Client: The target is large ribosomal subunit protein uL22.

Target sequence: MEVRASLRYLKTAPRKVRLVCDLIRGKKLLESIHQLTFLRKQAASDLLPLLQSVLANAKQKELKVDELYIKEIRCDEGPSLKRFLYRSRGRATPIKKIMSHVTIIVSDEVKQGKSLGSRKE

Starting minibinder: GHYPMSREEFLRRMIKPIKIAADVLGVEMSDEEAERLLREFVSEEEFEELLNGPPEDKIEVLNRIYAYLKEKYQ

Folding the sequences together gives this model.
């Protein structure tokens, strides 16, 4: 019983997003929402809607949401926004701003036989 | 920033997870109801300590509220 959601075209660099992904990977979904709510990082604010989306998807499938954990969260490099920085001498210097695509999968199943706080395995 | 979280921003950040926790348990809770519940767990004097304290204190309050909601509605 897995539920997924994705966030595409996030205007936060993959390196910054991956730091937050690593922080919450493997944690309970509700705990992760609490942690990101008070984390002072732009990527945390960006990912909160994604966690809320996967929560809503799980509720729609009538899963017990408090048993859900983040089985997978990954950030893939998305397209680059090409901008130009105008310099003297009539030249334009291209600058790239890399977008992110984030995928989250939550599960209520025991992860690979390794329990992280499952009581009475 | 150079400014601490405002009292209004703190309340918004606390009541949203409370409403999510209630929704998980099948309870639709308004912003006003979530705020009243929060104030049952945090006195007016404690608000400043919690507001200016570390995130772990805020999360602990949320965990206590969730435990209460589970007992009440499970």
């Amino acid at each position: 019983m897995e539920v997924r959601a994705s966030l595409r075209y996030l205007k936060t660099a993959p390196r910054k997003v991956r730091l937050v992904c690593d922080l919450i990977r493997g944690k309970k979904l509700l705990e992760s929402i609490h942690q990101l709510t008070f984390l002072r990082k732009q990527a945390a604010s960006d990912l909160l809607p994604l966690l809320q989306s996967v929560l809503a998807n799980a509720k729609q499938k009538e899963l017990k949401v408090d048993e859900l954990y983040i089985k997978e969260i990954r950030c893939d490099e998305g397209p680059s926004l090409k901008r130009f920085l105008y310099r003297s001498r009539g030249r334009a210097t291209p600058i790239k701003k890399i977008m992110s695509h984030v995928t989250i999968i939550v599960s209520d199943e025991v992860k690979q036989g390794k329990s992280l706080g499952s009581r009475k395995e | 920033g150079h400014y601490p979280m405002s009292r209004e921003e703190f309340l918004r950040r606390m009541i949203k997870p409370i409403k999510i926790a209630a929704d998980v348990l099948g309870v639709e809770m308004s912003d006003e109801e979530a705020e009243r519940l929060l104030r049952e767990f945090v006195s007016e004097e404690e608000f400043e300590e919690l507001l200016n304290g570390p995130p772990e204190d805020k999360i602990e309050v949320l965990n206590r509220i969730y435990a209460y909601l589970k007992e009440k509605y499970q």

Consultant: Every structure and outcome here is a computed prediction, and none is a measurement.

Client: The first design combines I20M, I59Y and Y66F. Binder Ile20 rests on target Gln52, Ile59 on target His34 and Gln35, and Tyr66 on target Leu30 while hydrogen bonding to target Asp66. What happens?

Consultant: The calculation disfavors it, and no reliable binding arrangement emerges. Phenylalanine lacks tyrosine's hydrogen-bonding hydroxyl, which may matter, but any of the three mutations could be responsible.

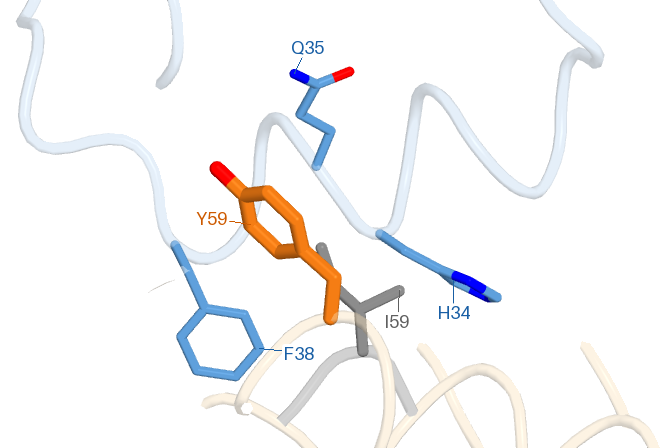
I59Y is shown with target His34, Gln35 and Phe38, with the old side chain gray, the new one orange and target residues blue. The close-ups each come from a single predicted structure, whose polar contacts are dashed; a bond that most other predictions lack is treated as absent in the text.

Client: Back on the starting design, what about M5K, I59K and L62I? Binder Met5, in a loop, grazes target Arg40. In helix 4, Ile59 meets target His34 and Gln35, and Leu62 meets target His34 and Phe38.

Consultant: These are predicted to weaken binding. The binder's placement becomes uncertain. Burying a lysine's charge where isoleucine sat could be costly, though that mutation isn't isolated.

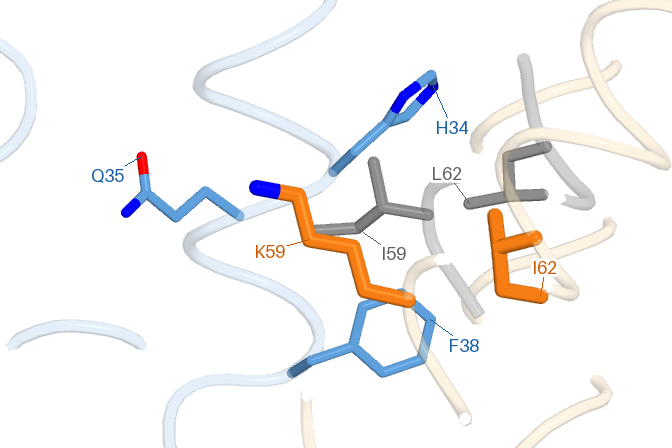
I59K and L62I appear beside target His34, Gln35 and Phe38.

Client: And A21Q? Binder Ala21, in helix 1, has no consistent contact with the target.

Consultant: It is expected to enhance affinity greatly, making this the best design so far. The new Gln21 hydrogen bonds to target His34. Its longer side chain probably carries an amide to a polar partner that alanine can neither reach nor bond with.

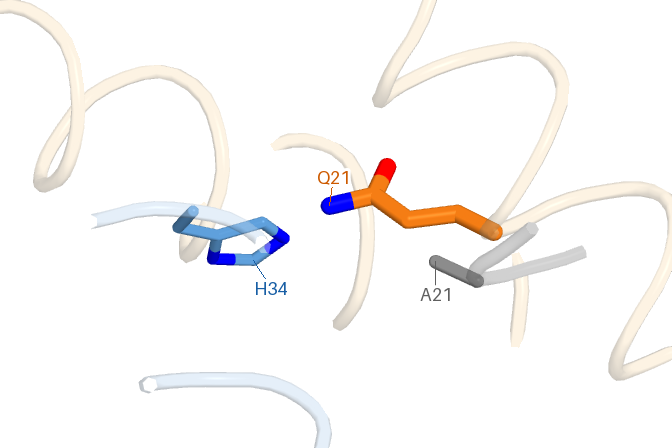
A21Q is drawn with target His34.

Client: Keeping A21Q, what does Y66N do? It replaces the helix 4 tyrosine that touches target Leu30 and bonds to target Asp66.

Consultant: The calculation strongly disfavors it. No dependable complex is predicted. Asparagine can form hydrogen bonds, but it is probably too short to stand in for tyrosine, and it has no ring to cover the leucine.

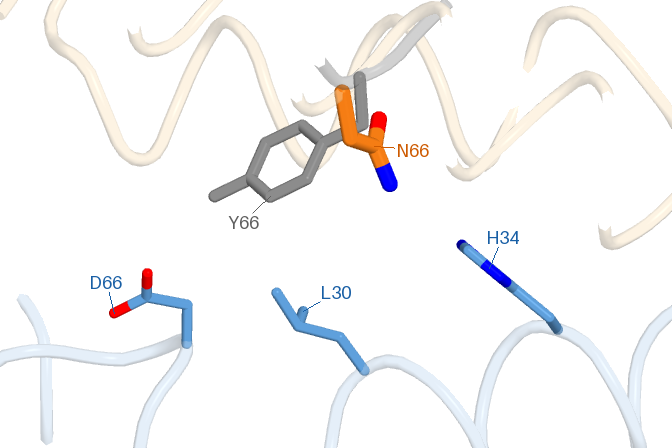
Y66N is shown among target Leu30, His34 and Asp66.

Client: How about M14R? Binder Met14, in helix 1, lies against target Phe38.

Consultant: That is expected to hurt badly. The binder has no clear position on the target. Methionine's flexible, nonpolar chain suits an aromatic ring, and the longer, charged arginine may not fit the same space.

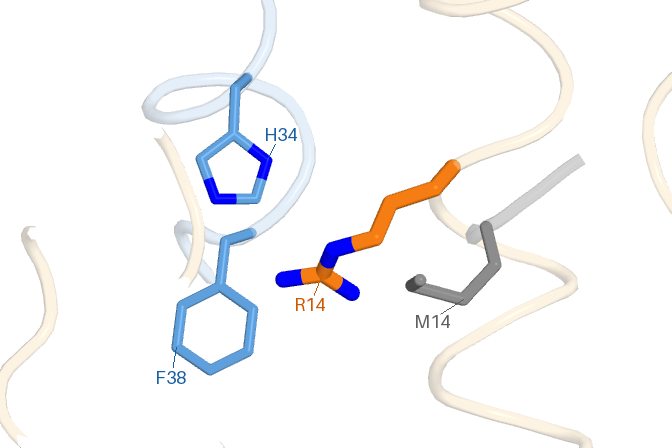
M14R appears with target His34 and Phe38.

Client: What of L62M, where the binder's leucine sits against target His34 and Phe38?

Consultant: It is predicted to weaken binding sharply. Met62 still touches both, but binder Arg13 and Ile59 lose their packing against target Phe38. I infer that leucine's branched shape helps its neighbors fit around that ring, so being hydrophobic is not enough.

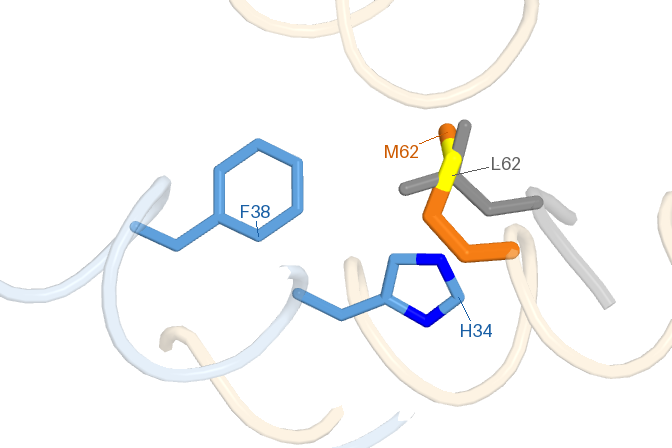
L62M is drawn beside target His34 and Phe38.

Client: Next come K16H, K58D and I59R. Binder Lys16, in helix 1, brushes target Gln52. In helix 4, Lys58 leans on target Phe38, and Ile59 now contacts target His34, Gln35 and Phe38.

Consultant: Together they are strongly disfavored by the calculation. The modelled complex is too uncertain to read. Aspartate lacks lysine's long carbon chain, and arginine brings charge into a packed spot, so both might disturb the cluster around target Phe38.

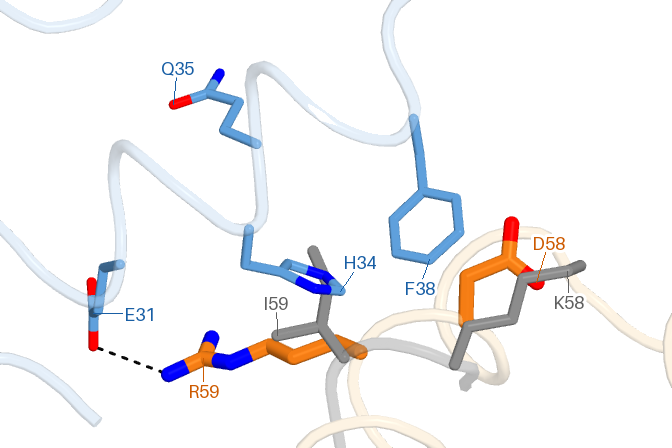
I59R and K58D are shown with target Glu31, His34, Gln35 and Phe38.

Client: What about K16M, E40S and E60K? Binder Lys16 has that light contact with target Gln52, while binder Glu40 in helix 2 and Glu60 in helix 4 make no lasting target contact.

Consultant: This set is predicted to strengthen binding, and it joins A21Q in the best design so far. Met16 skims target Thr37, Leu48 and Gln52, while binder Ser40 and Lys60 still lack steady partners on the target. Extra nonpolar surface or a less negative binder might contribute, but such faint contacts don't explain the gain or single out a mutation.

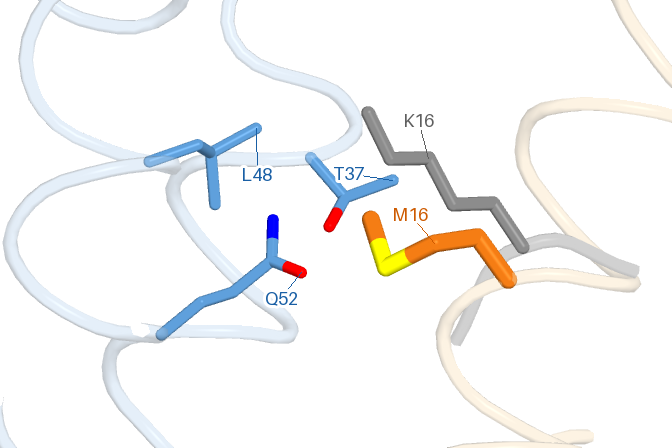
K16M appears with target Thr37, Leu48 and Gln52.

Client: From there, consider M5V, P55E and I59A. Binder Met5 grazes target Arg40, Pro55 in helix 4 rests on target Phe38, and Ile59 spans target His34, Gln35 and Phe38.

Consultant: They are expected to reduce affinity substantially. No trustworthy placement is found. A charged glutamate and a small alanine plausibly strip nonpolar cover from target Phe38, although their effects can't be separated from each other or from M5V.

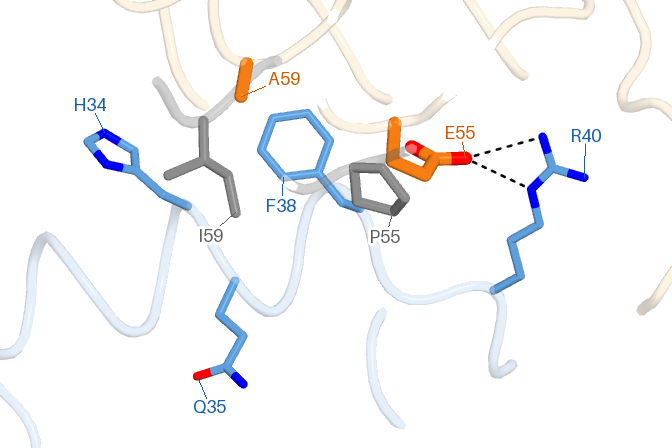
I59A and P55E are drawn with target His34, Gln35, Phe38 and Arg40.

Client: And M16K, Q21L and S40E? Binder Met16 skims target Thr37, Leu48 and Gln52, Gln21 bonds to target His34, and binder Ser40 has no regular target partner.

Consultant: The calculation disfavors this heavily. Leu21 nestles against target Leu30 and His34, without the hydrogen bond. Lys16 only brushes target Gln52, binder Glu40 stays unengaged, and binder Arg13 now lies near the like charge of target Arg40. Losing the bond is a likely cost, but the design also undoes two previously adopted mutations.

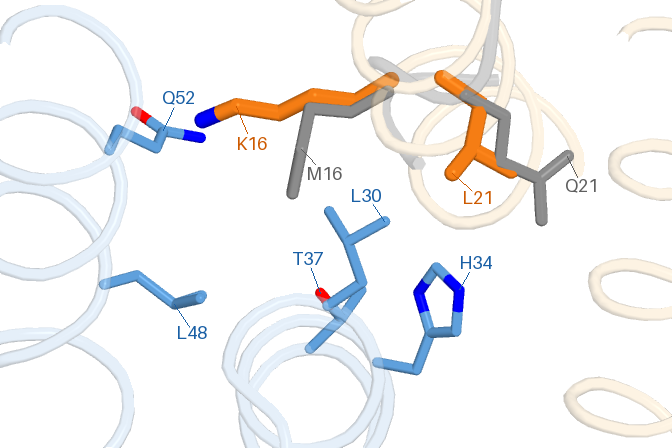
Q21L and M16K are shown with target Leu30, His34, Thr37, Leu48 and Gln52.

Client: What does P4E do? Binder Pro4 is in a loop, just within reach of target Arg40.

Consultant: Predicted binding is essentially unchanged, so the mutation isn't kept. Glu4 makes the same marginal contact and forms no salt bridge. Opposite charges probably offer little when so loosely paired.

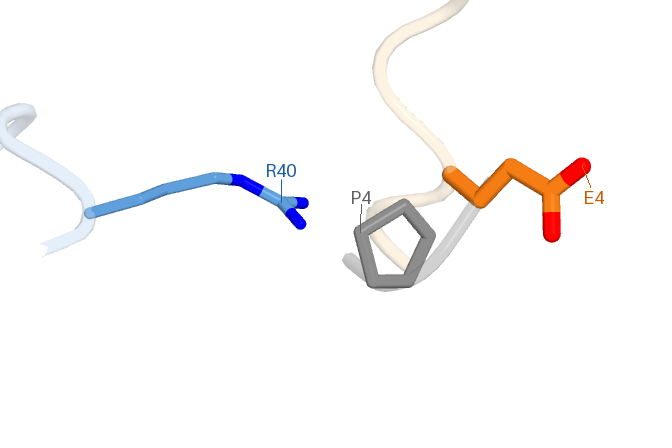
P4E appears beside target Arg40.

Client: How does Y66Q fare? Binder Tyr66 still lies against target Leu30 and Asp66, hydrogen bonding to the latter.

Consultant: It is expected to hurt considerably. Gln66 keeps only a glancing contact with target Leu30, and the bond is gone. As with asparagine, an amide seems unable to replace a broad ring that holds a hydroxyl at its tip.

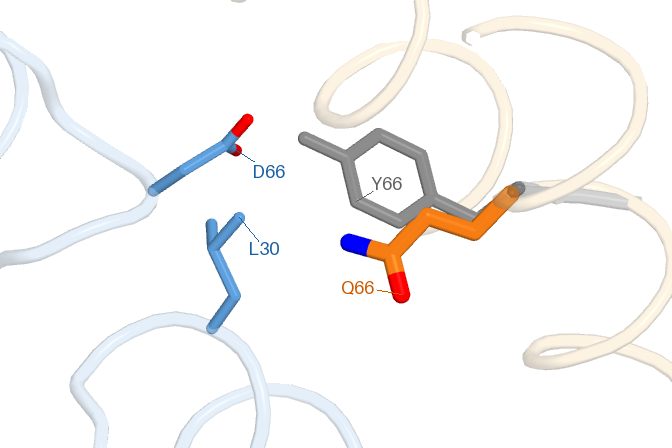
Y66Q is drawn with target Leu30 and Asp66.

Client: And M14L, at the binder methionine resting on target Phe38?

Consultant: Binding is predicted to weaken greatly. The binder's position is no longer well defined. Since nonpolar leucine fares poorly as well as arginine, this spot likely depends on methionine's slender, flexible shape along with its lack of charge.

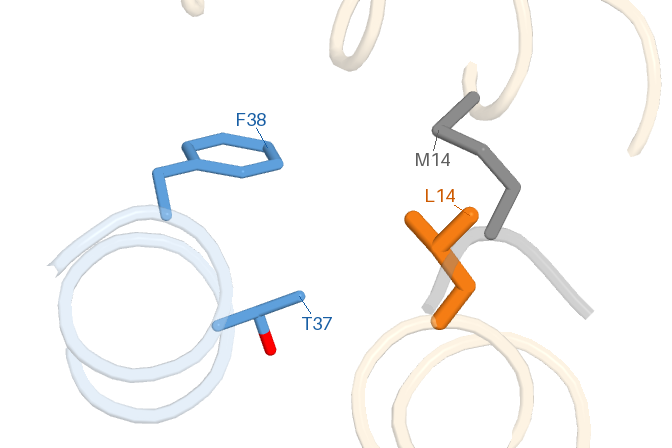
M14L is shown beside target Thr37 and Phe38.

Client: What about I20L? Binder Ile20, in helix 1, contacts target Gln52.

Consultant: That one is disfavored by the calculation. Leu20 presses on target Ile33 and Leu55 instead. Those nonpolar partners look suitable, so the contacts don't readily explain the result. Isoleucine's branching near the backbone may simply fit better.

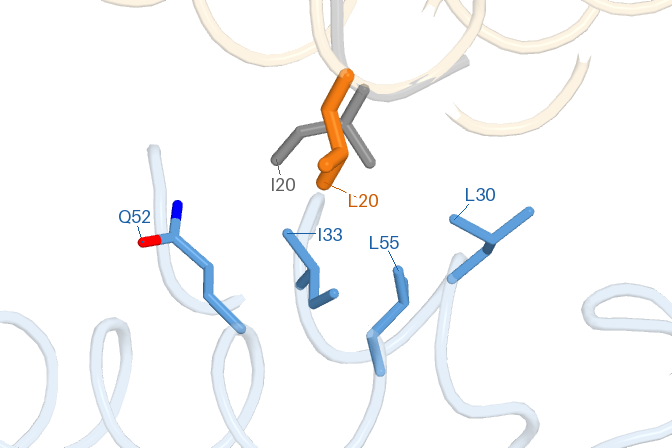
I20L appears among target Leu30, Ile33, Gln52 and Leu55.

Client: Suppose I20V, V24L and I59V come together. Binder Ile20 meets target Gln52, Val24 in helix 1 meets target Val65, and Ile59 meets target His34, Gln35 and Phe38.

Consultant: The combination is expected to reduce affinity markedly. It yields no convincing bound structure. All three stay hydrophobic, but two shrink and one grows, which could leave gaps in some places and crowding in another.

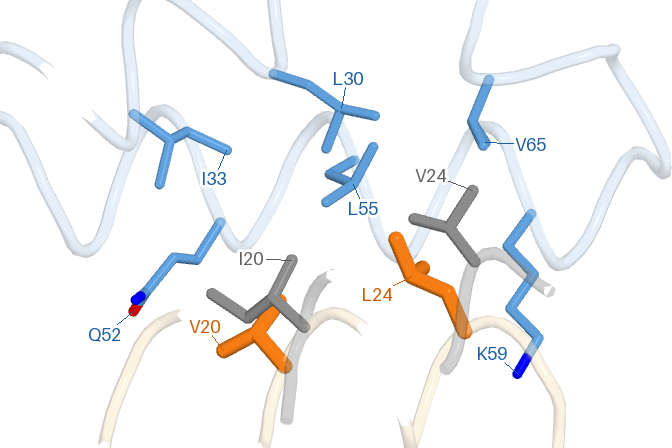
V24L and I20V are drawn with target Leu30, Ile33, Gln52, Leu55, Lys59 and Val65.

Client: And V24S alone, replacing the binder valine that touches target Val65?

Consultant: It is predicted to weaken binding. Ser24 still reaches target Val65, but a small polar side chain presumably makes a poorer partner for that nonpolar surface.

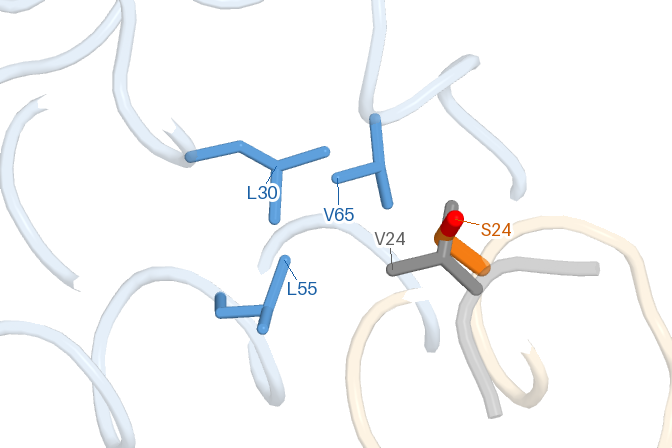
V24S is shown with target Leu30, Leu55 and Val65.

Client: What of R13Q, D23N and L62F? In helix 1, binder Arg13 lies along target Thr37 and Phe38 and hydrogen bonds to the threonine's backbone. Binder Asp23 engages target Lys59 through packing, a backbone hydrogen bond and a salt bridge. Binder Leu62 touches target His34 and Phe38.

Consultant: The calculation strongly disfavors this design, and how it would sit on the target is unclear. Glutamine may lack arginine's reach, and phenylalanine may crowd leucine's space, but neither idea is tested separately.

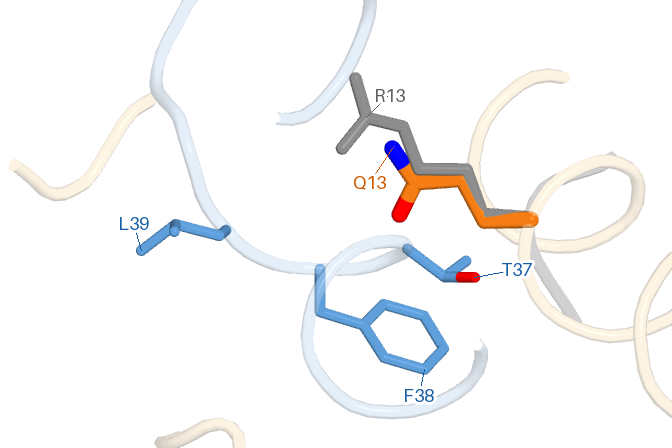
R13Q, with the variant laid onto the earlier design's pose, appears with target Thr37, Phe38 and Leu39.

Client: What does D23N do by itself, given that aspartate's contacts with target Lys59?

Consultant: It is expected to leave affinity about the same, and it isn't adopted. Asn23 keeps the packing and backbone hydrogen bond but loses the salt bridge, so that charge pair apparently adds little. This also points toward R13Q, L62F or both as the trouble in the previous design.

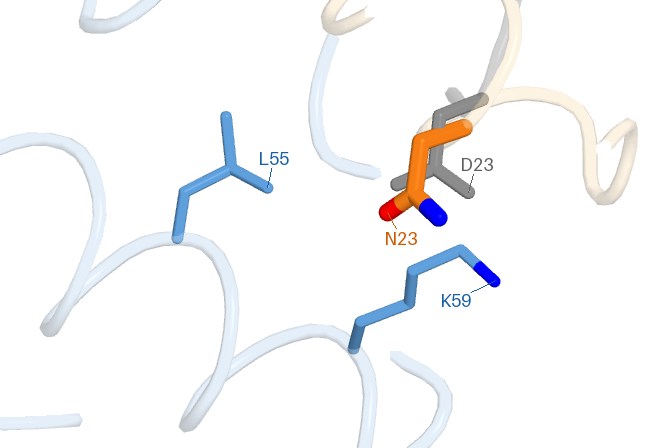
D23N is drawn beside target Leu55 and Lys59.

Client: Which design is best overall?

Consultant: The one carrying K16M, A21Q, E40S and E60K. The calculation favors it far above the start and predicts its interface with confidence.

Final sequence: GHYPMSREEFLRRMIMPIKIQADVLGVEMSDEEAERLLRSFVSEEEFEELLNGPPEDKIKVLNRIYAYLKEKYQ

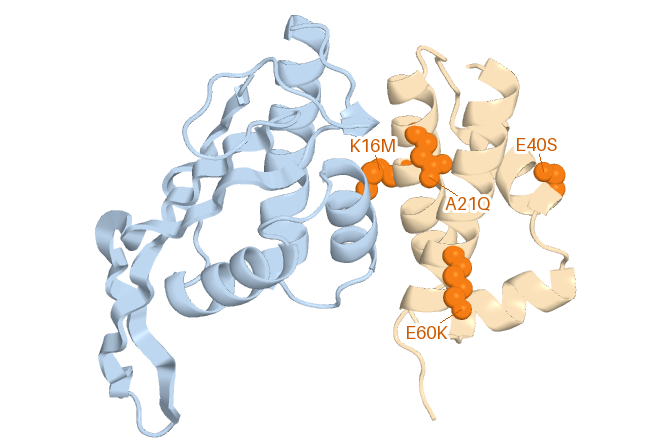
The whole final complex is shown with the target pale blue, the binder pale orange and side chains that differ from the start as orange spheres.

Client: So what does this target want from a binder?

Consultant: The predictions favor closely fitted packing from helices 1 and 4. Target Phe38 is surrounded by binder Arg13, Met14, Pro55, Lys58, Ile59 and Leu62. Single mutations support flexible methionine at 14 and branched leucine at 62. Every design that replaces binder Ile59 is disfavored, though always alongside other mutations. Elsewhere, the calculation prefers isoleucine at 20 against target Gln52, and nonpolar valine at 24 against target Val65.

It also favors polar groups that reach a partner: glutamine at 21 for target His34, and tyrosine at 66 for target Asp66, with its ring against target Leu30. Binder Met16, Ser40 and Lys60 are supported only as a set, while charge at binder positions 4 and 23 seems to matter little.

The predictions argue against adding charges around target Phe38, trading the binder's Tyr66 for an amide, or assuming that one hydrophobic side chain can stand in for another.